The target is a bacterial cyclase.

Target sequence: MPVFDYSFTVAAPLAAVRDFHRDTTALRRLTPPPTIVQIHSVEPLAEGSVSRFTLWVGPLPLRWKAVHRNVSDRGFTDVQAEGPARRWEHTHTFVPLGPDLTEIREHIEYEHKPGVWGVVTRLLFSWPNLRFMFAYRAWATRRGLRRPAGT

Starting minibinder sequence: DEEEEEEDKEEMKEILREFFGDNEEVIEALYYLLKMSNDKLGYKPDDGKPTIDELAQFFVDYQEELDQ

Predicted complex (target, then binder):
């Protein structure tokens, strides 16, 4: 079972990190070009809440339904209920290191479908591509916490 | 603040060099593309893709920044 881990710190309190990830535009802010995020619906983050979106990689639509589990002030898990992977579970953990310093830990457990979808996900979720996507996410998170949502 | 922003920029540029090489003009352009995309497209409050007008304005702004 492939596993991807990435962690970084941000100069912000736990509450700000929590609220940043609860904003309905977070996925769009944290996804690098050329991937385009089309949000269909996002329920307020809560145990069992659902997000529906499409990730456009050029002409290729990746329809995704995420169900949220283990939701707290210290993190949550996105579980793929519909999407291109056989399994995708992405856990966000927020660790307060000080009043204005928080560590964000990203942990992904995933499995590929057989056939064409498995080829697609092996390219998209390759270690180098995930590393770049999460490096971008760290950069975008730091910028977003300096620039509050809605401004 | 400005010091933190410059540190974040250099960290992102180091990552870009890892993936795209060390031509500084190319790396600056790529960084600026990421920054412009994040600033203008990442914080959209609407429910979908950028409009054609928004994309056109984004590329006009991007080209103007490169010419500076």
């Amino acid at each position: 079972m492939p596993v991807f881990d990435y962690s970084f710190t941000v100069a912000a309190p736990l509450a700000a990190v929590r609220d940043f990830h609860r904003d309905t535009t977070a996925l769009r802010r944290l996804t690098p070009p050329p991937t385009i995020v089309q949000i269909h619906s996002v329920e307020p983050l809560a145990e069992g809440s659902v997000s529906r979106f499409t990730l456009w990689v050029g002409p290729l639509p990746l329809r995704w339904k995420a169900v949220h589990r283990n939701v707290s002030d210290r993190g949550f898990t996105d579980v793929q209920a519909e999407g291109p992977a056989r399994r995708w579970e992405h856990t966000h953990t927020f660790v307060p290191l000080g009043p204005d310093l928080t560590e964000i830990r990203e942990h992904i457990e995933y499995e590929h479908k057989p056939g064409v979808w498995g080829v697609v996900t092996r390219l998209l979720f390759s270690w180098p591509n995930l590393r770049f996507m999460f490096a971008y996410r760290a950069w975008a998170t730091r910028r977003g916490l300096r620039r509050p949502a809605g401004t | 603040d400005e010091e933190e922003e410059e540190e974040d920029k250099e960290e992102m540029k180091e990552i870009l060099r890892e993936f795209f090489g060390d031509n500084e003009e190319v790396i600056e352009a790529l960084y600026y593309l990421l920054k412009m995309s994040n600033d203008k497209l990442g914080y959209k409050p609407d429910d979908g893709k950028p409009t054609i007008d928004e994309l056109a304005q984004f590329f006009v702004d991007y080209q103007e920044e490169l010419d500076q």

All structures and binding effects described here are computed, and only experiments could confirm them.

What happens when the starting binder receives E18->D, K35->R and D39->G?

Together these replacements are predicted to weaken binding greatly. In the starting design, binder E18 forms a salt bridge with target R131, binder D39 pairs with target R143 and R147, and binder K35 lies against target W139. Glycine removes an acid, aspartate shortens another, and arginine keeps a positive charge near target R143. Poorer charge pairing is a plausible cause, but the candidate cannot be placed reliably on the target. The starting design remains the incumbent, the design to beat.

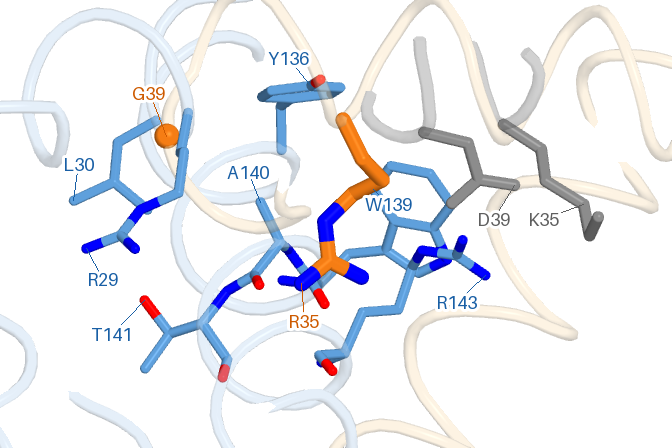
Binder replacements K35->R and D39->G are overlaid on the earlier pose near target W139 and R143, with old side chains gray, new ones orange and target residues blue. These views use one predicted model apiece and draw its polar contacts as dashes; a bond that most other predictions lack is treated as absent in the text.

How does the binder fare with E4->D, D8->Y and K49->F?

This candidate is far inferior by the score and is set aside. Binder D8, in the first helix, rests against target R142 and forms a salt bridge with target R146, whereas binder E4 and K49 only graze the target. Tyrosine cannot supply that negative charge, which may matter, although the new contacts are too uncertain to single out a replacement.

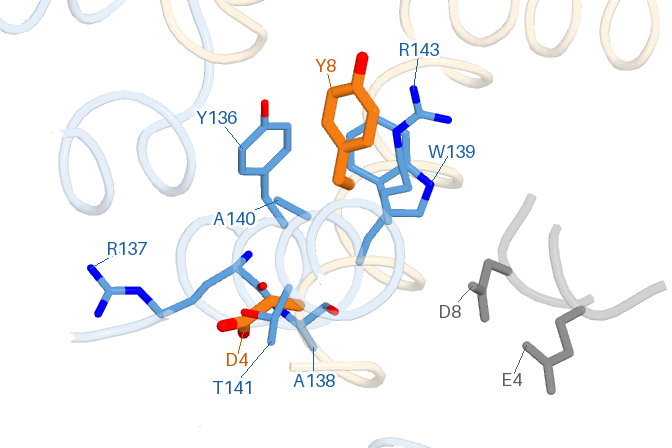
Binder D8->Y and E4->D are overlaid on the earlier pose near target W139 and R143.

What comes of pairing F19->Y with K49->V?

The pair is predicted to strengthen binding greatly, and this candidate becomes the incumbent. Binder Y19 keeps the phenylalanine's packing against target P128 and F132, while adding hydrogen bonds to their backbones and to target R131. In the binder's loop, V49 settles against target Q38, which the lysine only brushed, and nearby binder D47 gains a backbone-to-backbone hydrogen bond with target I39. Valine favors extended backbones, so it may help align the loop with that target strand. Binder M12 also gains packing with target F132, and binder Y31 a hydrogen bond to target W139. Either replacement could account for the gain.

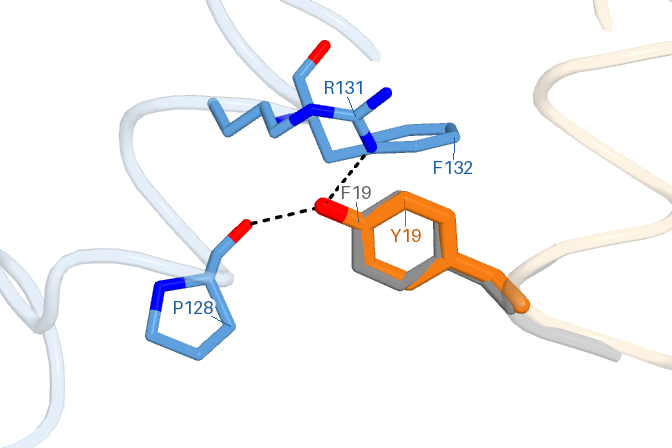
Binder F19->Y is shown with target P128, R131 and F132.

With Y19 and V49 in the binder, what do D8->E and G48->F do?

They are predicted to be very damaging, so neither is kept. Binder E8 preserves the aspartate's contacts with target R142 and R146, and binder F48, like the glycine, only skims target R28, I36 and V37. The loop's bonding shifts, however: the backbone bond to target I39 passes from binder D47 to D46, and target R28 takes different backbone partners. This suggests that a bulky residue in place of flexible glycine disturbs the loop, though the two replacements are not separated here.

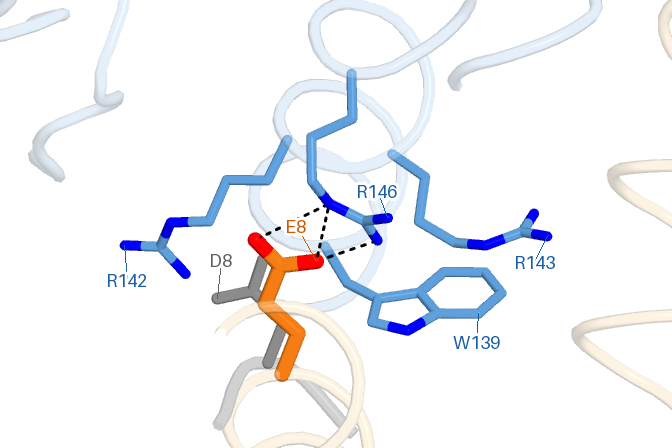
Binder D8->E is shown with target W139, R142, R143 and R146.

What if the second helix takes two isoleucines, L34->I and K35->I?

Predicted binding weakens sharply, and the incumbent stays. Binder L34 nestles among target P33, Y136 and W139, while binder K35 lies along target W139 and R143. Removing a positive charge beside an arginine looks attractive, but isoleucine branches close to the backbone and may fit this helical surface poorly. No dependable model of the new complex is available to check that idea.

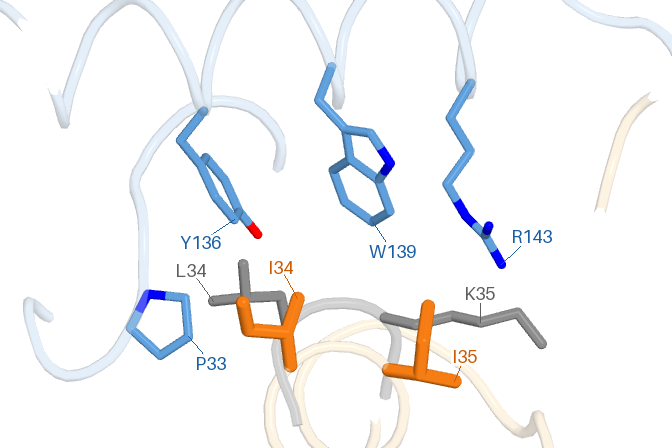
Binder L34->I and K35->I are shown with target P33, Y136, W139 and R143.

How does a candidate with D8->E, Y19->F and E65->K compare?

It is superior by the score, and all three replacements pass into the new incumbent. Binder E8 still lies against target R142 and pairs with target R146. The restored binder F19 gives up the tyrosine's hydrogen bonds but keeps its packing with target P128 and F132. Binder position 65, in the third helix, has no lasting target contact before or after.

The contacts do not explain the gain, especially as others disappear, including a salt bridge from binder E5 to target R143. The result does show that the tyrosine's hydroxyl is dispensable in this setting, and it hints that K49->V contributed to the earlier advance.

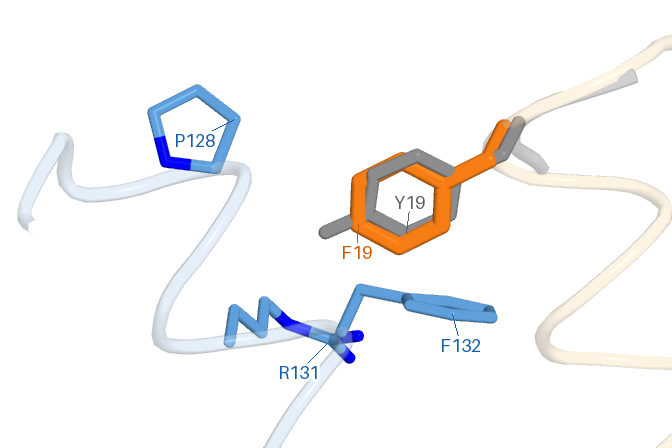
Binder Y19->F is shown with target P128, R131 and F132.

What is the effect of K35->N together with Y43->Q?

The combination is predicted to be highly damaging and is dropped. In the incumbent, binder K35 leans on target W139, and the loop residue Y43 lies against target R29 and R147. Asparagine lacks lysine's long carbon chain, and glutamine lacks a ring for arginines to rest on. Lost packing is therefore a reasonable guess, though the candidate's position on the target is unresolved.

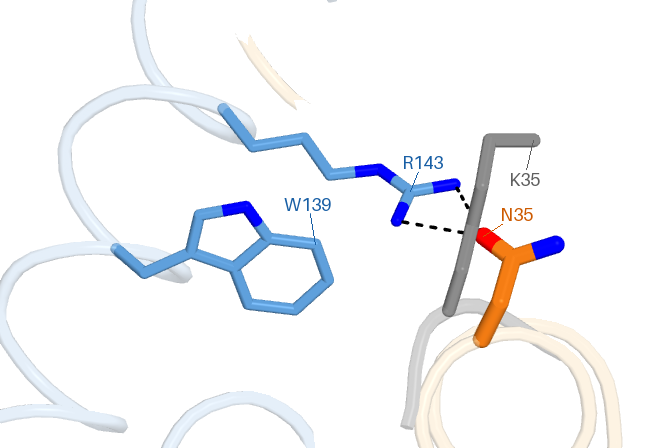
Binder K35->N is shown with target W139 and R143.

How do the neighboring replacements G42->K and Y43->F turn out?

By the score they are far inferior to the incumbent, which is retained. Binder G42 ends the second helix, lightly touching target T25, R28 and R29, so lysine would bring bulk and positive charge toward two arginines. Binder F43 keeps the ring that meets target R29 and R147 but loses its hydroxyl. Either change could be responsible, and no trustworthy bound arrangement emerges.

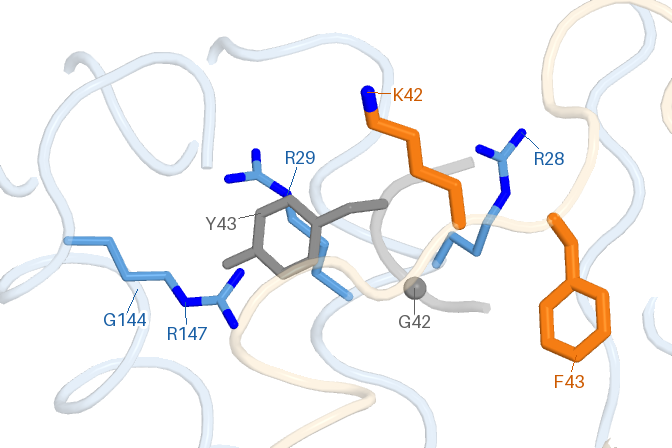
Binder Y43->F and G42->K are overlaid on the earlier pose near target R28, R29 and R147.

What follows from N38->V, G48->E and P50->I?

Binding is predicted to weaken markedly, and the candidate is discarded. Binder N38 hydrogen-bonds to the backbone of target R29 and to target Y136 and R143, while resting against target W139. A valine side chain can make none of those bonds. Binder G48 and P50 have little direct contact, but replacing glycine and proline could reshape the loop. With the new complex poorly defined, both explanations stay open.

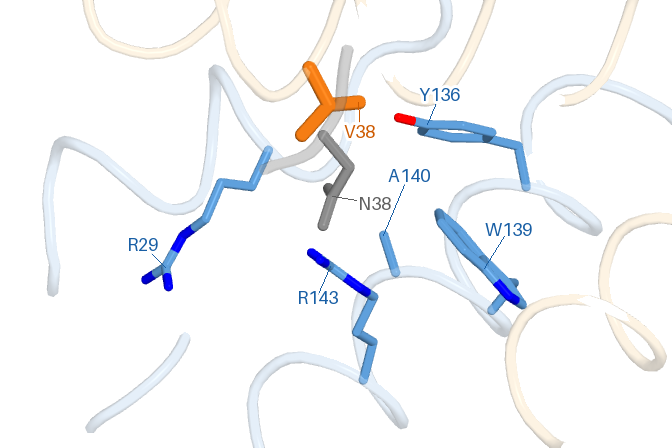
Binder N38->V is shown with target R29, Y136, W139 and R143.

And what of N38->D combined with Y43->F?

These also are predicted to be severely damaging, leaving the incumbent in place. Aspartate matches the shape of binder N38 but lacks its hydrogen-bond donor, which the link to the backbone of target R29 probably needs. An acid may thus be unsuitable even beside target R143. The candidate has no reliable placement, however, and Y43->F has now appeared in two inferior candidates, so the missing hydroxyl could matter too.

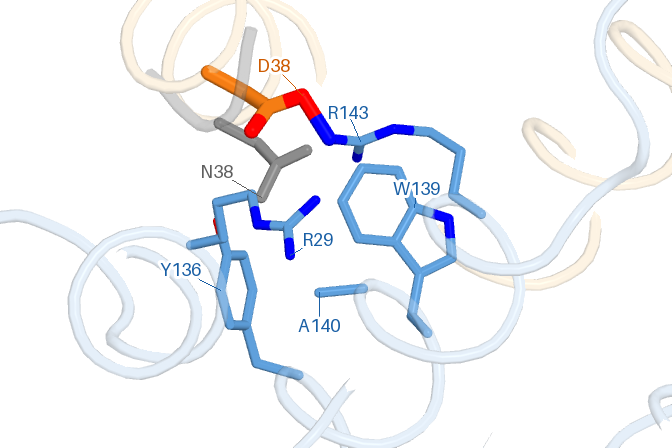
Binder N38->D is shown with target R29, Y136, W139 and R143.

What happens when three consecutive residues change, as G42->Q, Y43->K and K44->M?

The result is much inferior by the score and is not carried forward. Binder K44 bonds to target R28 through its backbone, which methionine could in principle also do. Lysine at binder position 43, though, trades the ring lying against target R29 and R147 for a charge that could repel them, and glutamine may crowd the glycine's site. These are inferences from the incumbent, since the new contacts are uncertain.

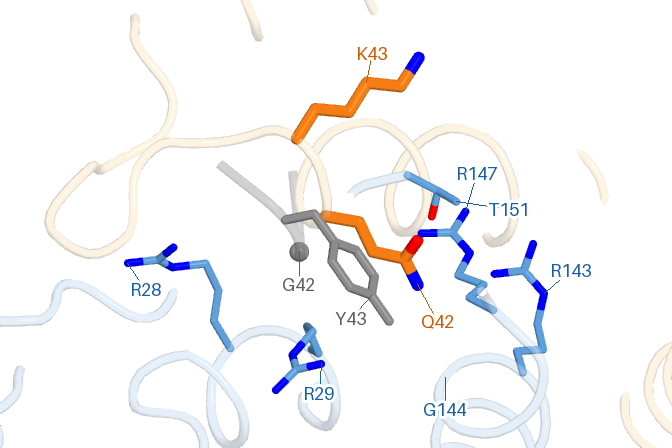
Binder G42->Q and Y43->K are overlaid on the earlier pose near target R28, R29 and R147.

How does the first helix respond to E8->M, M12->V and L16->Y?

The trio is predicted to weaken binding substantially, so the incumbent holds. Methionine cannot reproduce the salt bridge between binder E8 and target R146. Valine may fall short of target W139, which binder M12 reaches, and tyrosine may be too large where binder L16 meets target F132. The modelled complex is too doubtful to distinguish these effects.

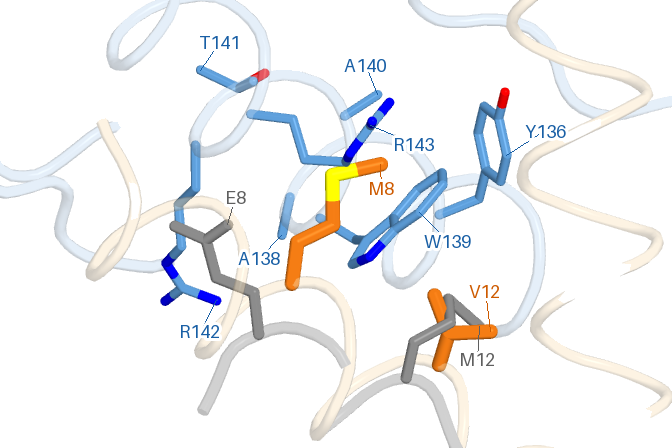
Binder E8->M and M12->V are overlaid on the earlier pose near target W139 and R142.

Where do F19->E, G42->Y and G48->Q leave the design?

They leave it far inferior by the score, and none is adopted. Binder F19 covers target P128 and F132, a nonpolar patch that glutamate would probably suit poorly despite the nearby target R131. Both binder glycines also gain sizable side chains close to target R28. The candidate finds no convincing position, so the blame cannot be divided.

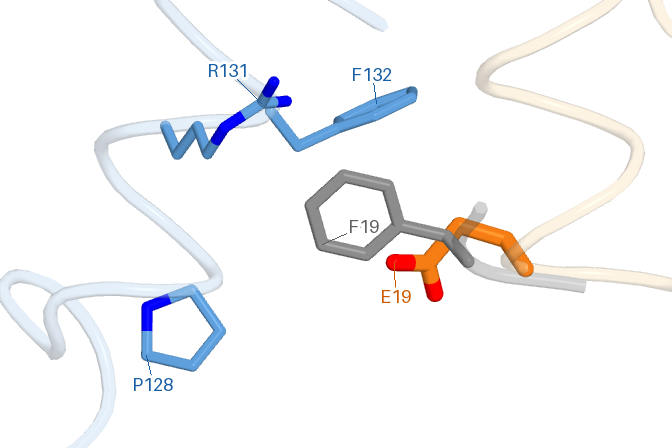
Binder F19->E is overlaid on the earlier pose near target P128, R131 and F132.

What do E8->Y, E11->M and L41->S bring?

A large weakening of binding is predicted, and the incumbent is unchanged. Binder E8 and E11 form salt bridges with target R146 and R142 respectively, and both become neutral here. Binder L41 only brushes target R28, although serine could make its helix less stable. Loss of the acids is a likely contributor, but there is no secure model of the new interface.

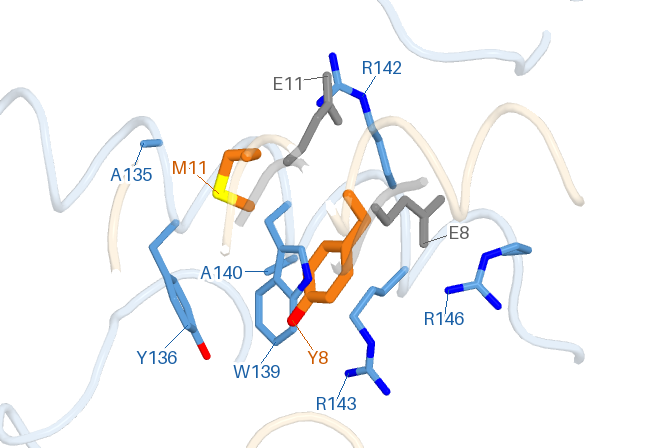
Binder E8->Y and E11->M are overlaid on the earlier pose near target R142 and R146.

What if an acid becomes aromatic and an aromatic becomes acidic, with E11->W and F19->D?

The exchange is predicted to be strongly damaging and is rejected. Net charge is preserved, yet binder position 11 loses the acid that pairs with target R142, and position 19 loses the ring that covers target P128 and F132. Where a charge sits appears to matter, although how this candidate would dock remains unclear.

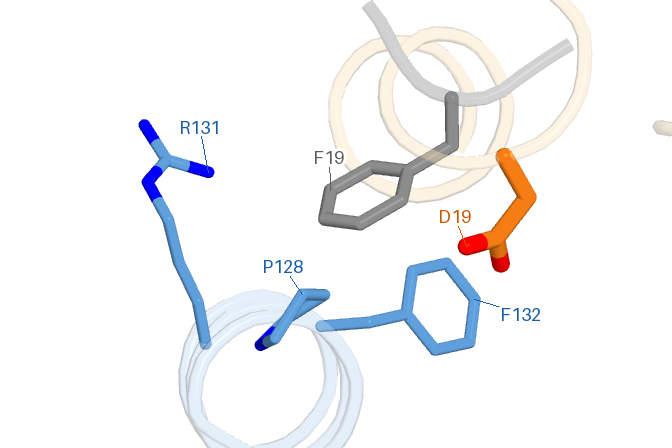
Binder F19->D is overlaid on the earlier pose near target P128, R131 and F132.

How does the loop take Y43->K and G48->F?

This candidate is far inferior by the score, so the incumbent stands. Binder K43 loses the tyrosine's packing against target R29 and R147 and merely grazes target T151. Binder F48 makes only glancing contact with target I36, V37 and Q38. Binder D47 loses its backbone bonds to target R28 and I39, while binder D46 takes over the I39 bond and gains a salt bridge with R28. The same handover at target I39 accompanies the earlier G48->F candidate, suggesting that this replacement shifts the loop, though its cost is never isolated.

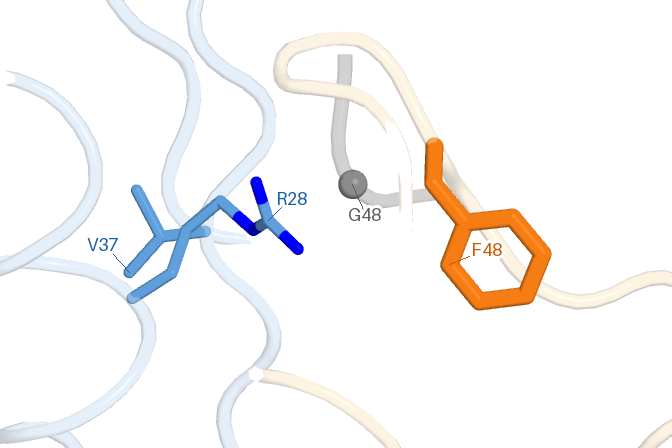
Binder G48->F is shown with target R28 and V37.

What results from N38->V alongside L41->T?

Binding is predicted to weaken greatly, and the pair is not kept. Valine again removes the amide through which binder N38 links target R29, Y136 and R143, whereas binder L41 has only a faint contact with target R28. The new interface cannot be modelled with confidence. Every candidate that replaces binder N38 fares badly, which points to its importance, although each carries other replacements.

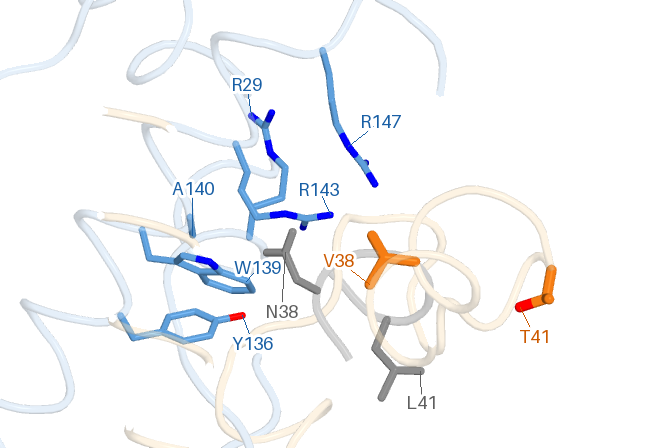
Binder N38->V and L41->T are overlaid on the earlier pose near target R29, Y136, W139 and R143.

Which design comes out best overall?

It is the incumbent carrying D8->E, K49->V and E65->K relative to the start, with binder position 19 back at phenylalanine. It is far superior to the starting design by the score, and its interface is predicted with confidence.

Final sequence: DEEEEEEEKEEMKEILREFFGDNEEVIEALYYLLKMSNDKLGYKPDDGVPTIDELAQFFVDYQEKLDQ

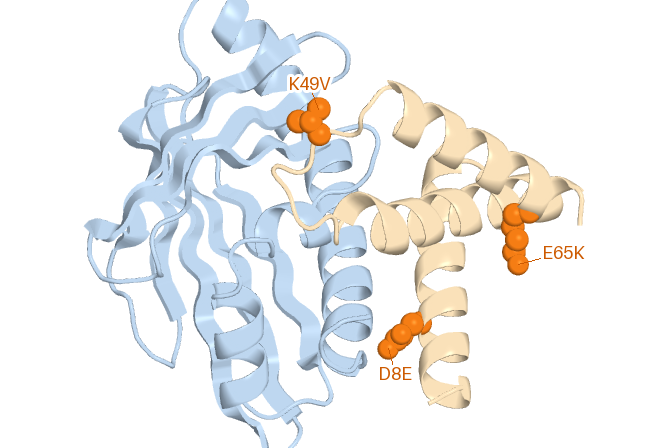
The whole final complex is shown with the target pale blue, the binder pale orange and the side chains that differ from the start as orange spheres.

What does this target want from a binder?

The predictions favor acids facing the target's arginines around a nonpolar center. Binder E8, E11 and E18 pair with target R146, R142 and R131 respectively, and binder D39 with target R143 and R147. In the center, binder M12, Y31, L34 and the long chain of K35 gather around target W139, while binder I15, L16 and an aromatic ring at position 19 cover target F132.

They also favor asparagine at binder position 38 for its hydrogen bonds, tyrosine at 43 against target R29 and R147, and a loop with glycine at 48 and valine at 49 that lies along target Q38 and I39.

Because the replacements come in groups, the cautions for single positions are inferences. The predictions argue against neutralizing the interface acids, putting an acid at binder position 19, or enlarging binder G42 and G48. Even a close chemical match at binder N38 or Y43 should not be assumed to be tolerated.